Interviewer: A methionine sits amid acidic residues at this site on our target, acyl carrier protein.

The target sequence is MNQEIFEKVKKIVVEQLEVDPDKVTPDATFAEDLGADSLDTVELVMALEEEFDIEIPDEVAETIDTVGKAVEHIESK

The starting nanobody is QVQLVESGGGLVQAGGSLRLSCAASGFTVINYIMRWYRQAPGKEREWVAAISRISGTAYYADSVKGRFTISRDNAKNTVYLQMNSLKPEDTAVYYCNVRLRDEYGELQHYWGQGTQVTVSA

Modelled complex:
Amino acid sequence: MNQEIFEKVKKIVVEQLEVDPDKVTPDATFAEDLGADSLDTVELVMALEEEFDIEIPDEVAETIDTVGKAVEHIESK
Amino acid sequence: QVQLVESGGGLVQAGGSLRLSCAASGFTVINYIMRWYRQAPGKEREWVAAISRISGTAYYADSVKGRFTISRDNAKNTVYLQMNSLKPEDTAVYYCNVRLRDEYGELQHYWGQGTQVTVSA
Repeated sequence: MNQEIFEKVKKIVVEQLEVDPDKVTPDATFAEDLGADSLDTVELVMALEEEFDIEIPDEVAETIDTVGKAVEHIESK
Repeated sequence: QVQLVESGGGLVQAGGSLRLSCAASGFTVINYIMRWYRQAPGKEREWVAAISRISGTAYYADSVKGRFTISRDNAKNTVYLQMNSLKPEDTAVYYCNVRLRDEYGELQHYWGQGTQVTVSA
């Protein structure tokens, strides 16, 4: 896993969800472990698209349920 | 120079409608995610709606779904927020927003001055 990408994703997650940085691990789920609701998820995906200058189609965004999966998707671009 | 200018706010009775406009200059709106936020007295600023840069897909906060519509007119470089079935809790200053990279490459929020929407019971 690309550590530079992970650290950028972690920063965004901490800022958007207002969670303890120590809780943001590759296996952490946005909904259950980090407490994201559907509104948080929309904002988070848009923030990632802006940070990494990519587009995340809605059908792909639905499969990204953990921090690590977000990093994997960004790495594939 | 990046500039966002909101207009179209005003006083309206509950159940009424308003259309907000955000005229943009210094960048081309179709290339960026454009957002509307609002800030009610004593509350933090919250996002209300967004329109994606490529497909033009619209997203909404749960509190406004079915009542508000975000759109854009690329020829006028303008983003709109059509607000229907307005409620007193929609009373706020509404802001248009874009995130652009500054001279250091860091994403920054750019805001307009805001436009006041007041919904009377």

How does the binder meet that methionine?

Designer: Its Ile33 and Ala50 rest against the target's Met46, while its Arg35 and Arg99 form salt bridges with the target's Glu50. Numbering is sequential along each chain, not an antibody scheme. Structures and binding changes alike come from a model's assessment of each variant's interface, not from measurement. Each trial alters the incumbent, the best binder so far.

Interviewer: The binder's Thr57, in CDR2, only grazes the target's Asp58. Does arginine in place of Thr57 compromise recognition?

Designer: No, predicted recognition is about the same. Arg57 lies against Asp58 and forms a salt bridge, but that apparently adds little here, and the starting design stays.

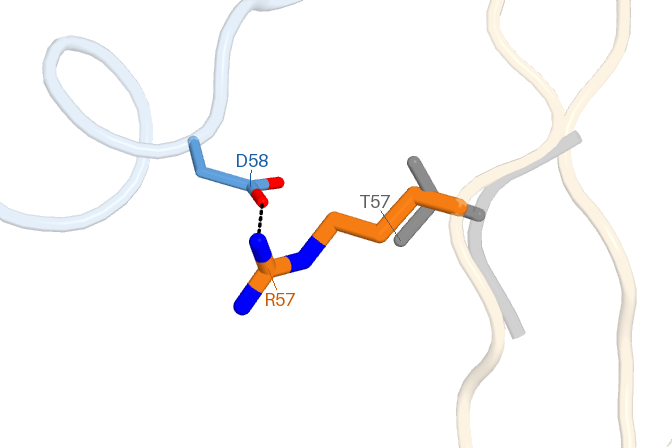
Arginine in place of Thr57 near target Asp58, with the old side chain gray, the new one orange and target residues blue. Dashes in these pictures mark polar contacts in a single prediction; a bond that most other predictions lack is treated as absent in the text.

Interviewer: Leu107, in CDR3, leans on the target's Glu50. With phenylalanine in place of Leu107, should the design keep, gain or lose binding?

Designer: It is predicted to lose binding, so leucine stays. No reliable bound arrangement emerges, leaving no contacts to explain why.

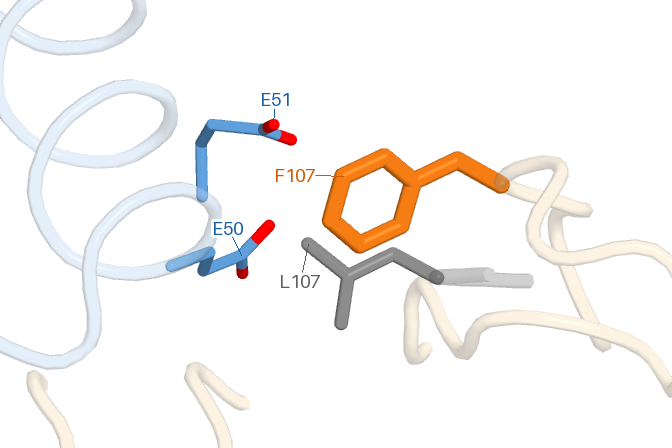
Phenylalanine in place of Leu107, near target Glu50 and Glu51.

Interviewer: Also in CDR3, Arg101 hydrogen-bonds to the target's backbone at Glu51. What is the impact of asparagine in place of Arg101, with lysine in place of Leu107?

Designer: Computed binding strength falls sharply, and the binder's placement is uncertain. Asparagine may lack reach, or lysine may pack poorly; this trial cannot separate them.

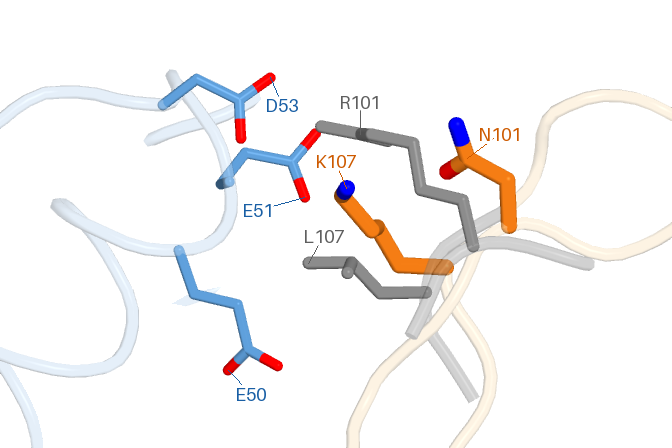
Asparagine in place of Arg101 and lysine in place of Leu107, near target Glu50, Glu51 and Asp53.

Interviewer: Arg35, in CDR1, pairs with the target's Glu50. Is tyrosine in place of Arg35 favourable?

Designer: No, it is predicted to be strongly unfavourable, with no dependable pose. A bulky neutral ring presumably cannot replace a positive charge facing that carboxylate.

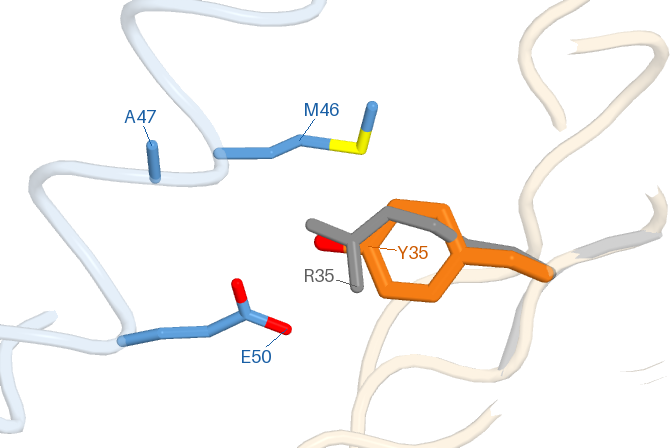
Tyrosine in place of Arg35, overlaid on the earlier pose beside target Met46, Ala47 and Glu50.

Interviewer: In CDR2, Ser52 has no consistent target contact, and Thr57 brushes the target's Asp58. With glutamate in place of Ser52 and arginine in place of Thr57, how well does it bind?

Designer: Better than before, the model predicts, and this becomes the incumbent. Arg57 again bridges to Asp58, while framework Trp47 loses its hydrogen bond to the target's Glu43. Oddly, Glu52 sits near the target's Glu49 and Glu55, which should repel it. Yet Arg57 alone changes little, so glutamate seems to help in its company, perhaps by positioning the binder's nearby arginines.

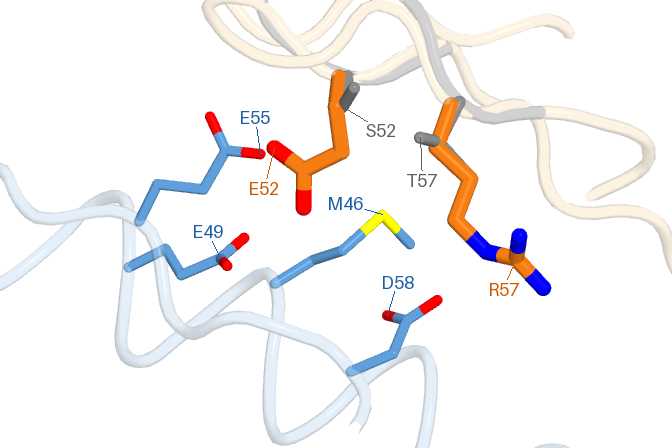
Glutamate in place of Ser52 and arginine in place of Thr57, near target Met46, Glu49, Glu55 and Asp58.

Interviewer: Does tyrosine in place of Arg35, the partner of target Glu50, compromise recognition when joined by serine in place of Glu52, beside those target acids?

Designer: Yes, predicted recognition suffers badly, and no trustworthy pose remains. This fits the earlier tyrosine result, though serine's share is unknown. The incumbent stands.

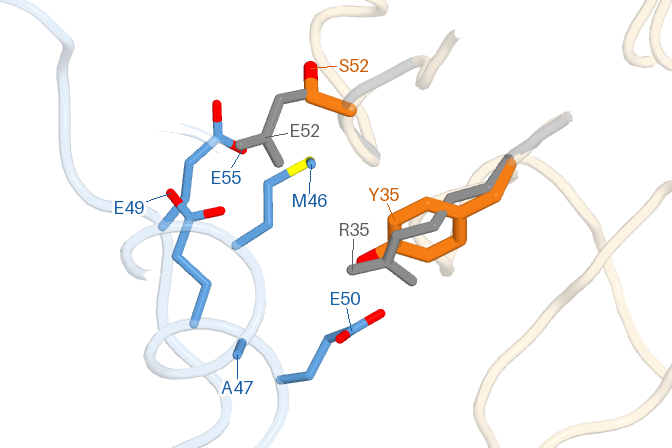
Tyrosine in place of Arg35 and serine in place of Glu52, overlaid on the earlier pose near target Glu49, Glu50 and Glu55.

Interviewer: Tyr59, in CDR2, touches the target's Val42 and hydrogen-bonds to its Asp58. Would arginine in place of Tyr59 keep, gain or lose binding?

Designer: It is expected to gain binding, and is carried forward. Arg59 forms salt bridges with the target's Glu49 and Asp58 and a hydrogen bond to its Ile56 backbone. A long, positive hydrogen-bond donor probably suits this cluster of oxygens better than a ring does.

Elsewhere, the binder's Arg35 now touches target Met46, and framework Tyr37 hydrogen-bonds to target Glu43. The binder's Arg57 gives up packing against Asp58 and gains a salt bridge with target Glu55.

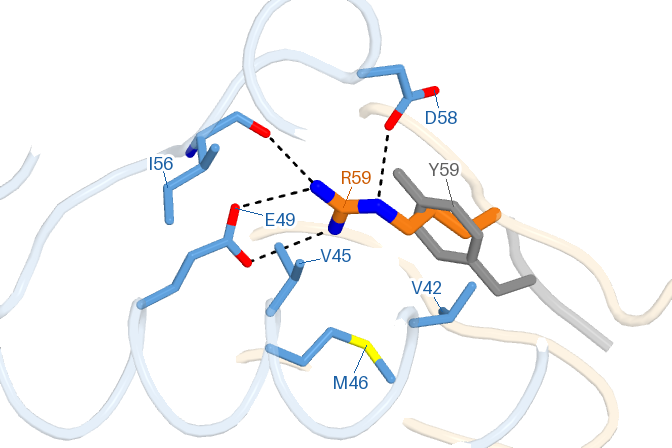
Arginine in place of Tyr59, near target Val42, Glu49, Ile56 and Asp58.

Interviewer: Given those contacts of Arg35 and Arg59, what is the impact of lysine in place of Arg35 and threonine in place of Arg59?

Designer: Predicted binding strength drops steeply, without a credible pose, so both arginines stay. Lysine keeps the charge but lacks arginine's flat, branched tip, while threonine is short and neutral. Either could be responsible.

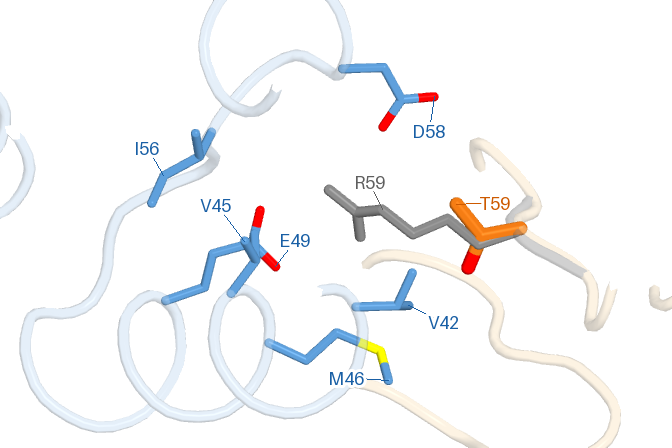
Threonine in place of Arg59, overlaid on the earlier pose near target Glu49, Ile56 and Asp58.

Interviewer: Ile33, in CDR1, contacts the target's Met46 and Glu50. Is tyrosine in place of Ile33 favourable, together with phenylalanine in place of the salt-bridging Arg59?

Designer: No, the pair is computed to be very unfavourable. Tyr33 keeps the packing and adds a hydrogen bond to target Glu49, but Phe59 merely touches target Val42. Among other shifts, the binder's Arg35 leaves target Met46, and its Glu44 approaches the like-charged target Glu18. Losing Arg59's salt bridges is a plausible cause, though neither substitution is isolated here.

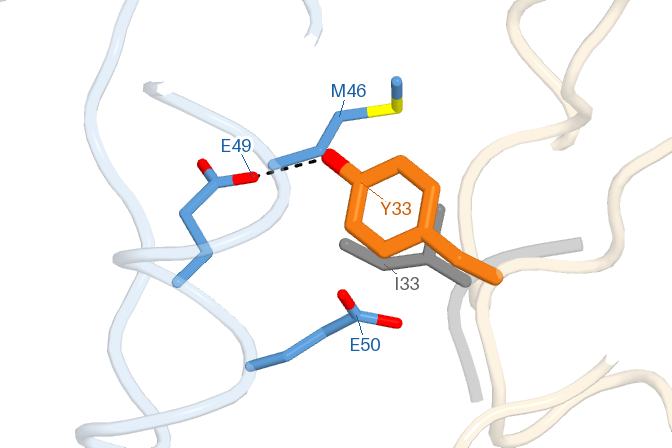
Tyrosine in place of Ile33, near target Met46, Glu49 and Glu50.

Interviewer: Ala50, in CDR2, touches the target's Met46, and Arg99, in CDR3, lies along and pairs with its Glu50. With tryptophan in place of Ala50 and histidine in place of Arg99, how well does it bind?

Designer: Far less well, by prediction, and its position is unresolved. Tryptophan may crowd the methionine, and the shorter, mostly neutral histidine may forfeit the salt bridge. Neither is kept.

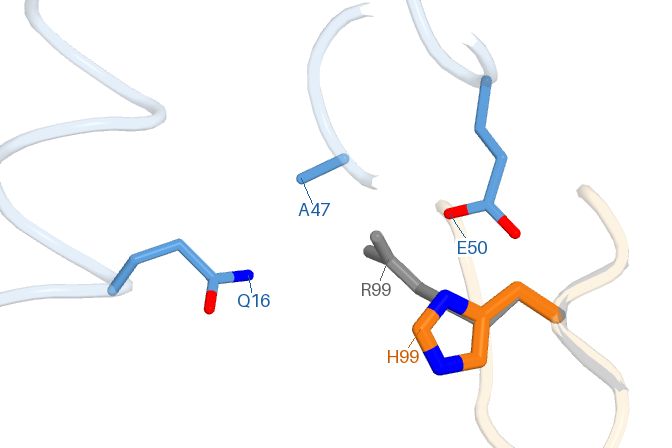
Histidine in place of Arg99, overlaid on the earlier pose near target Gln16, Ala47 and Glu50.

Interviewer: The binder's Leu107 still rests on the target's Glu50. Does phenylalanine in place of Leu107 compromise recognition in the present incumbent?

Designer: No, modelled recognition improves, making this the new incumbent. Phe107 contacts the same glutamate, so the contacts don't explain the gain. Since this substitution harms the starting design, perhaps the ring helps only once the CDR2 substitutions have settled the binder's position.

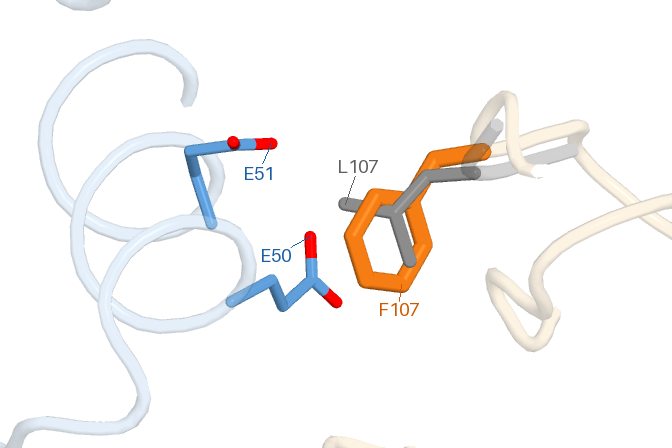
Phenylalanine in place of Leu107, beside target Glu50 and Glu51.

Interviewer: The binder's Arg59 holds the target's Glu49, Asp58 and Ile56 backbone. Would tyrosine in place of Arg59 now keep, gain or lose binding?

Designer: It is expected to lose a great deal. Tyr59 returns to target Val42 and hydrogen-bonds to Asp58, while the binder's Arg35, Tyr37 and Arg53 also shed contacts. Arg59 stays, apparently supporting the interface beyond its own salt bridges.

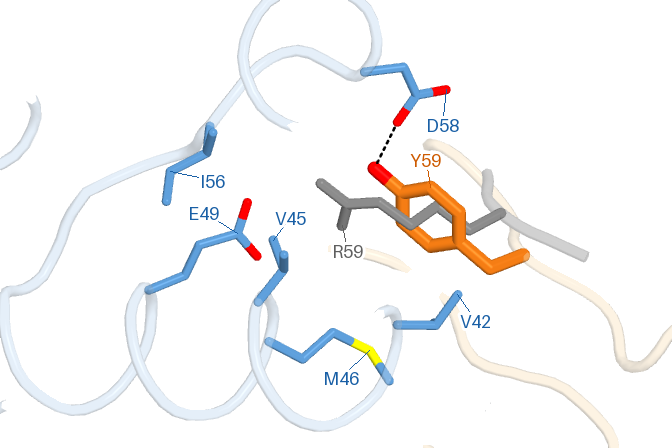
Tyrosine in place of Arg59, near target Val42, Glu49, Ile56 and Asp58.

Interviewer: What is the impact of leucine in place of Ile33, which sits against the target's Met46 and Glu50?

Designer: Predicted binding strength decreases, so isoleucine stays. Leu33 touches the same residues, but the binder's Ala50 loses contact with Met46. The side chain's branching probably matters for the fit around the methionine.

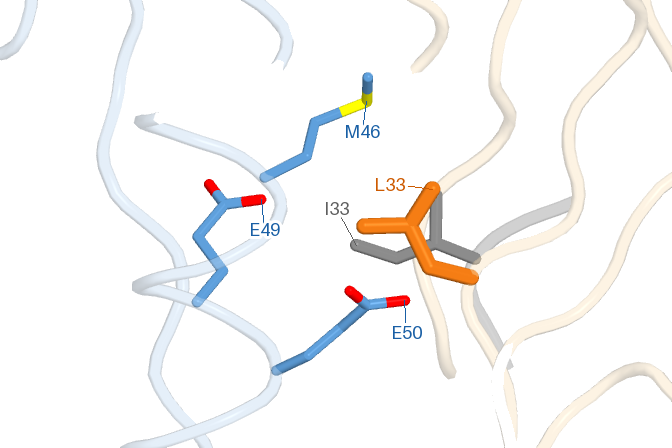
Leucine in place of Ile33, near target Met46, Glu49 and Glu50.

Interviewer: Arg53, in CDR2, pairs with the target's Asp53 and hydrogen-bonds to its backbone at Glu49 and Ile54. Is leucine in place of Arg53 favourable, alongside threonine in place of Arg35, which meets target Met46 and Glu50?

Designer: No, the prediction is heavily unfavourable and gives no reliable pose. Removing positive partners for the target's acids is the likely reason, though Arg53's share cannot be separated. Both arginines remain.

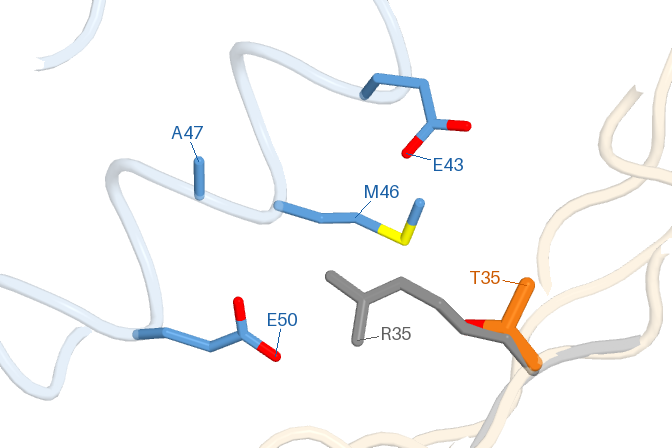
Threonine in place of Arg35, overlaid on the earlier pose near target Glu43, Met46, Ala47 and Glu50.

Interviewer: The binder's Glu52 touches the target's Glu55 and lies near its Glu49. With aspartate in place of Glu52, how well does it bind?

Designer: About as well as before, in the model, so the incumbent stays. Asp52 remains near both acids. The binder's Ser55 loses its hydrogen bond to target Glu55, and its Arg59 trades bonds with target Ile56 and Asp58 for contact with Met46. Keeping the negative charge may be what matters.

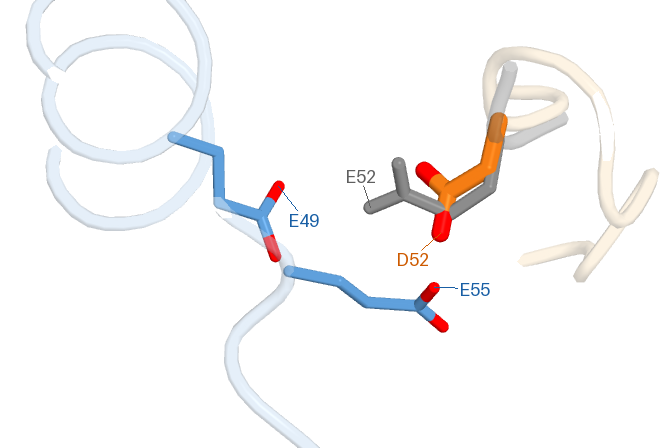
Aspartate in place of Glu52, near target Glu49 and Glu55.

Interviewer: Does isoleucine in place of Glu52, beside those same target acids, compromise recognition?

Designer: Yes, predicted recognition is compromised. Ile52 still touches target Glu55, and the apparent repulsion is gone, so the contacts alone don't explain it. The result fits the idea that an acid here organises the binder's own arginines.

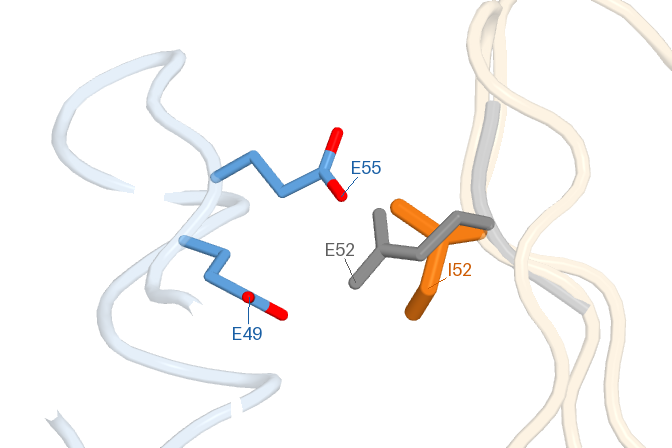
Isoleucine in place of Glu52, near target Glu49 and Glu55.

Interviewer: And would lysine in place of Glu52, facing target Glu49 and Glu55, keep, gain or lose binding?

Designer: A large loss is predicted, so glutamate stays. Lys52 bridges to target Glu49 and hydrogen-bonds to the target's Ile56 backbone, but the binder's Arg59 loses exactly those interactions. Lysine seems to compete with a more useful neighbour.

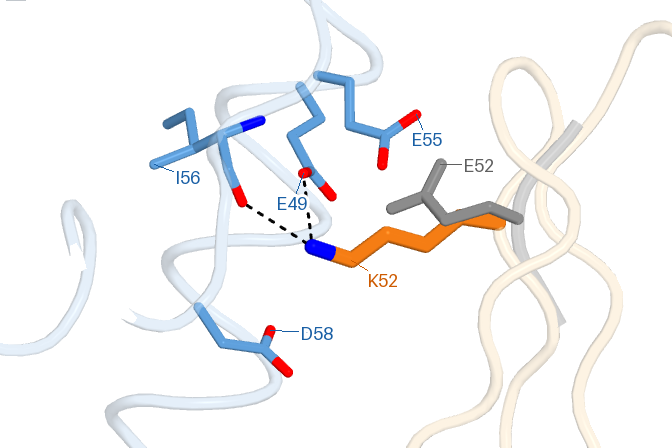
Lysine in place of Glu52, near target Glu49, Glu55, Ile56 and Asp58.

Interviewer: The binder's Arg53 pairs with target Asp53, and its Arg59 with target Glu49 and Asp58. What is the impact of glutamate in place of Arg53 and tyrosine in place of Arg59?

Designer: Computed binding strength decreases greatly, with no convincing pose. The tyrosine is already costly alone; glutamate may add repulsion from Asp53, but that is not isolated.

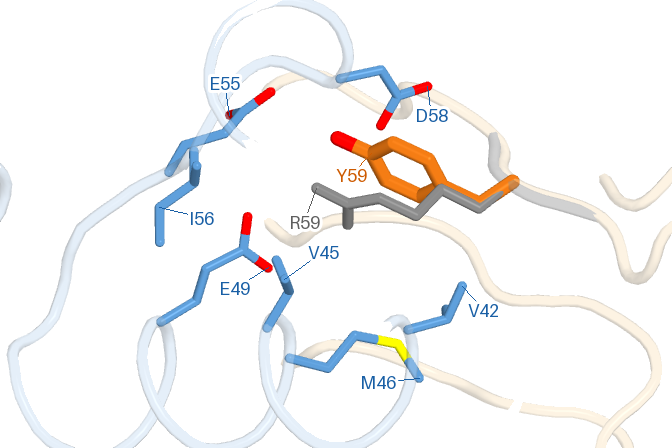
Tyrosine in place of Arg59, overlaid on the earlier pose near target Val42, Glu49, Ile56 and Asp58.

Interviewer: Which design is best overall?

Designer: The incumbent, with glutamate in place of Ser52, arginine in place of both Thr57 and Tyr59, and phenylalanine in place of Leu107. It is predicted to bind far better than the start, with a confidently modelled interface.

Its sequence is QVQLVESGGGLVQAGGSLRLSCAASGFTVINYIMRWYRQAPGKEREWVAAIERISGRARYADSVKGRFTISRDNAKNTVYLQMNSLKPEDTAVYYCNVRLRDEYGEFQHYWGQGTQVTVSA

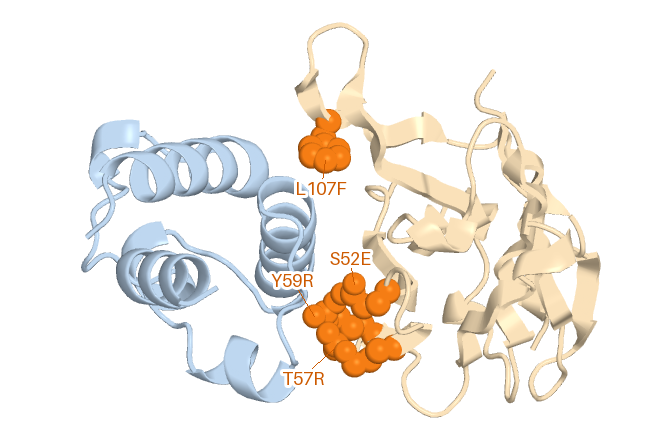
The whole final complex, with the target pale blue, the binder pale orange and side chains that differ from the start as orange spheres.

Interviewer: What does this target want from a binder?

Designer: The predictions favour arginines facing its acids, around a snug hydrophobic centre. The binder's Arg35 and Arg99 meet target Glu50, its Arg53 meets target Asp53, and its Arg57 and Arg59 share target Glu49, Asp58 and the Ile56 backbone. The evidence is clearest for Arg35 and Arg59, where single substitutions are very costly.

At the centre, the binder's Ile33, small Ala50 and aromatic Trp47 surround target Met46, with Trp47 also covering the target's Leu39 and Val42. The predictions also favour an acid at binder position 52 and, once the CDR2 substitutions are present, phenylalanine at 107.

They argue against removing those arginines, changing the branching at binder position 33, or adding a positive charge at 52 that competes with Arg59. Even on so acidic a surface, a new salt bridge has to be weighed against whatever it displaces.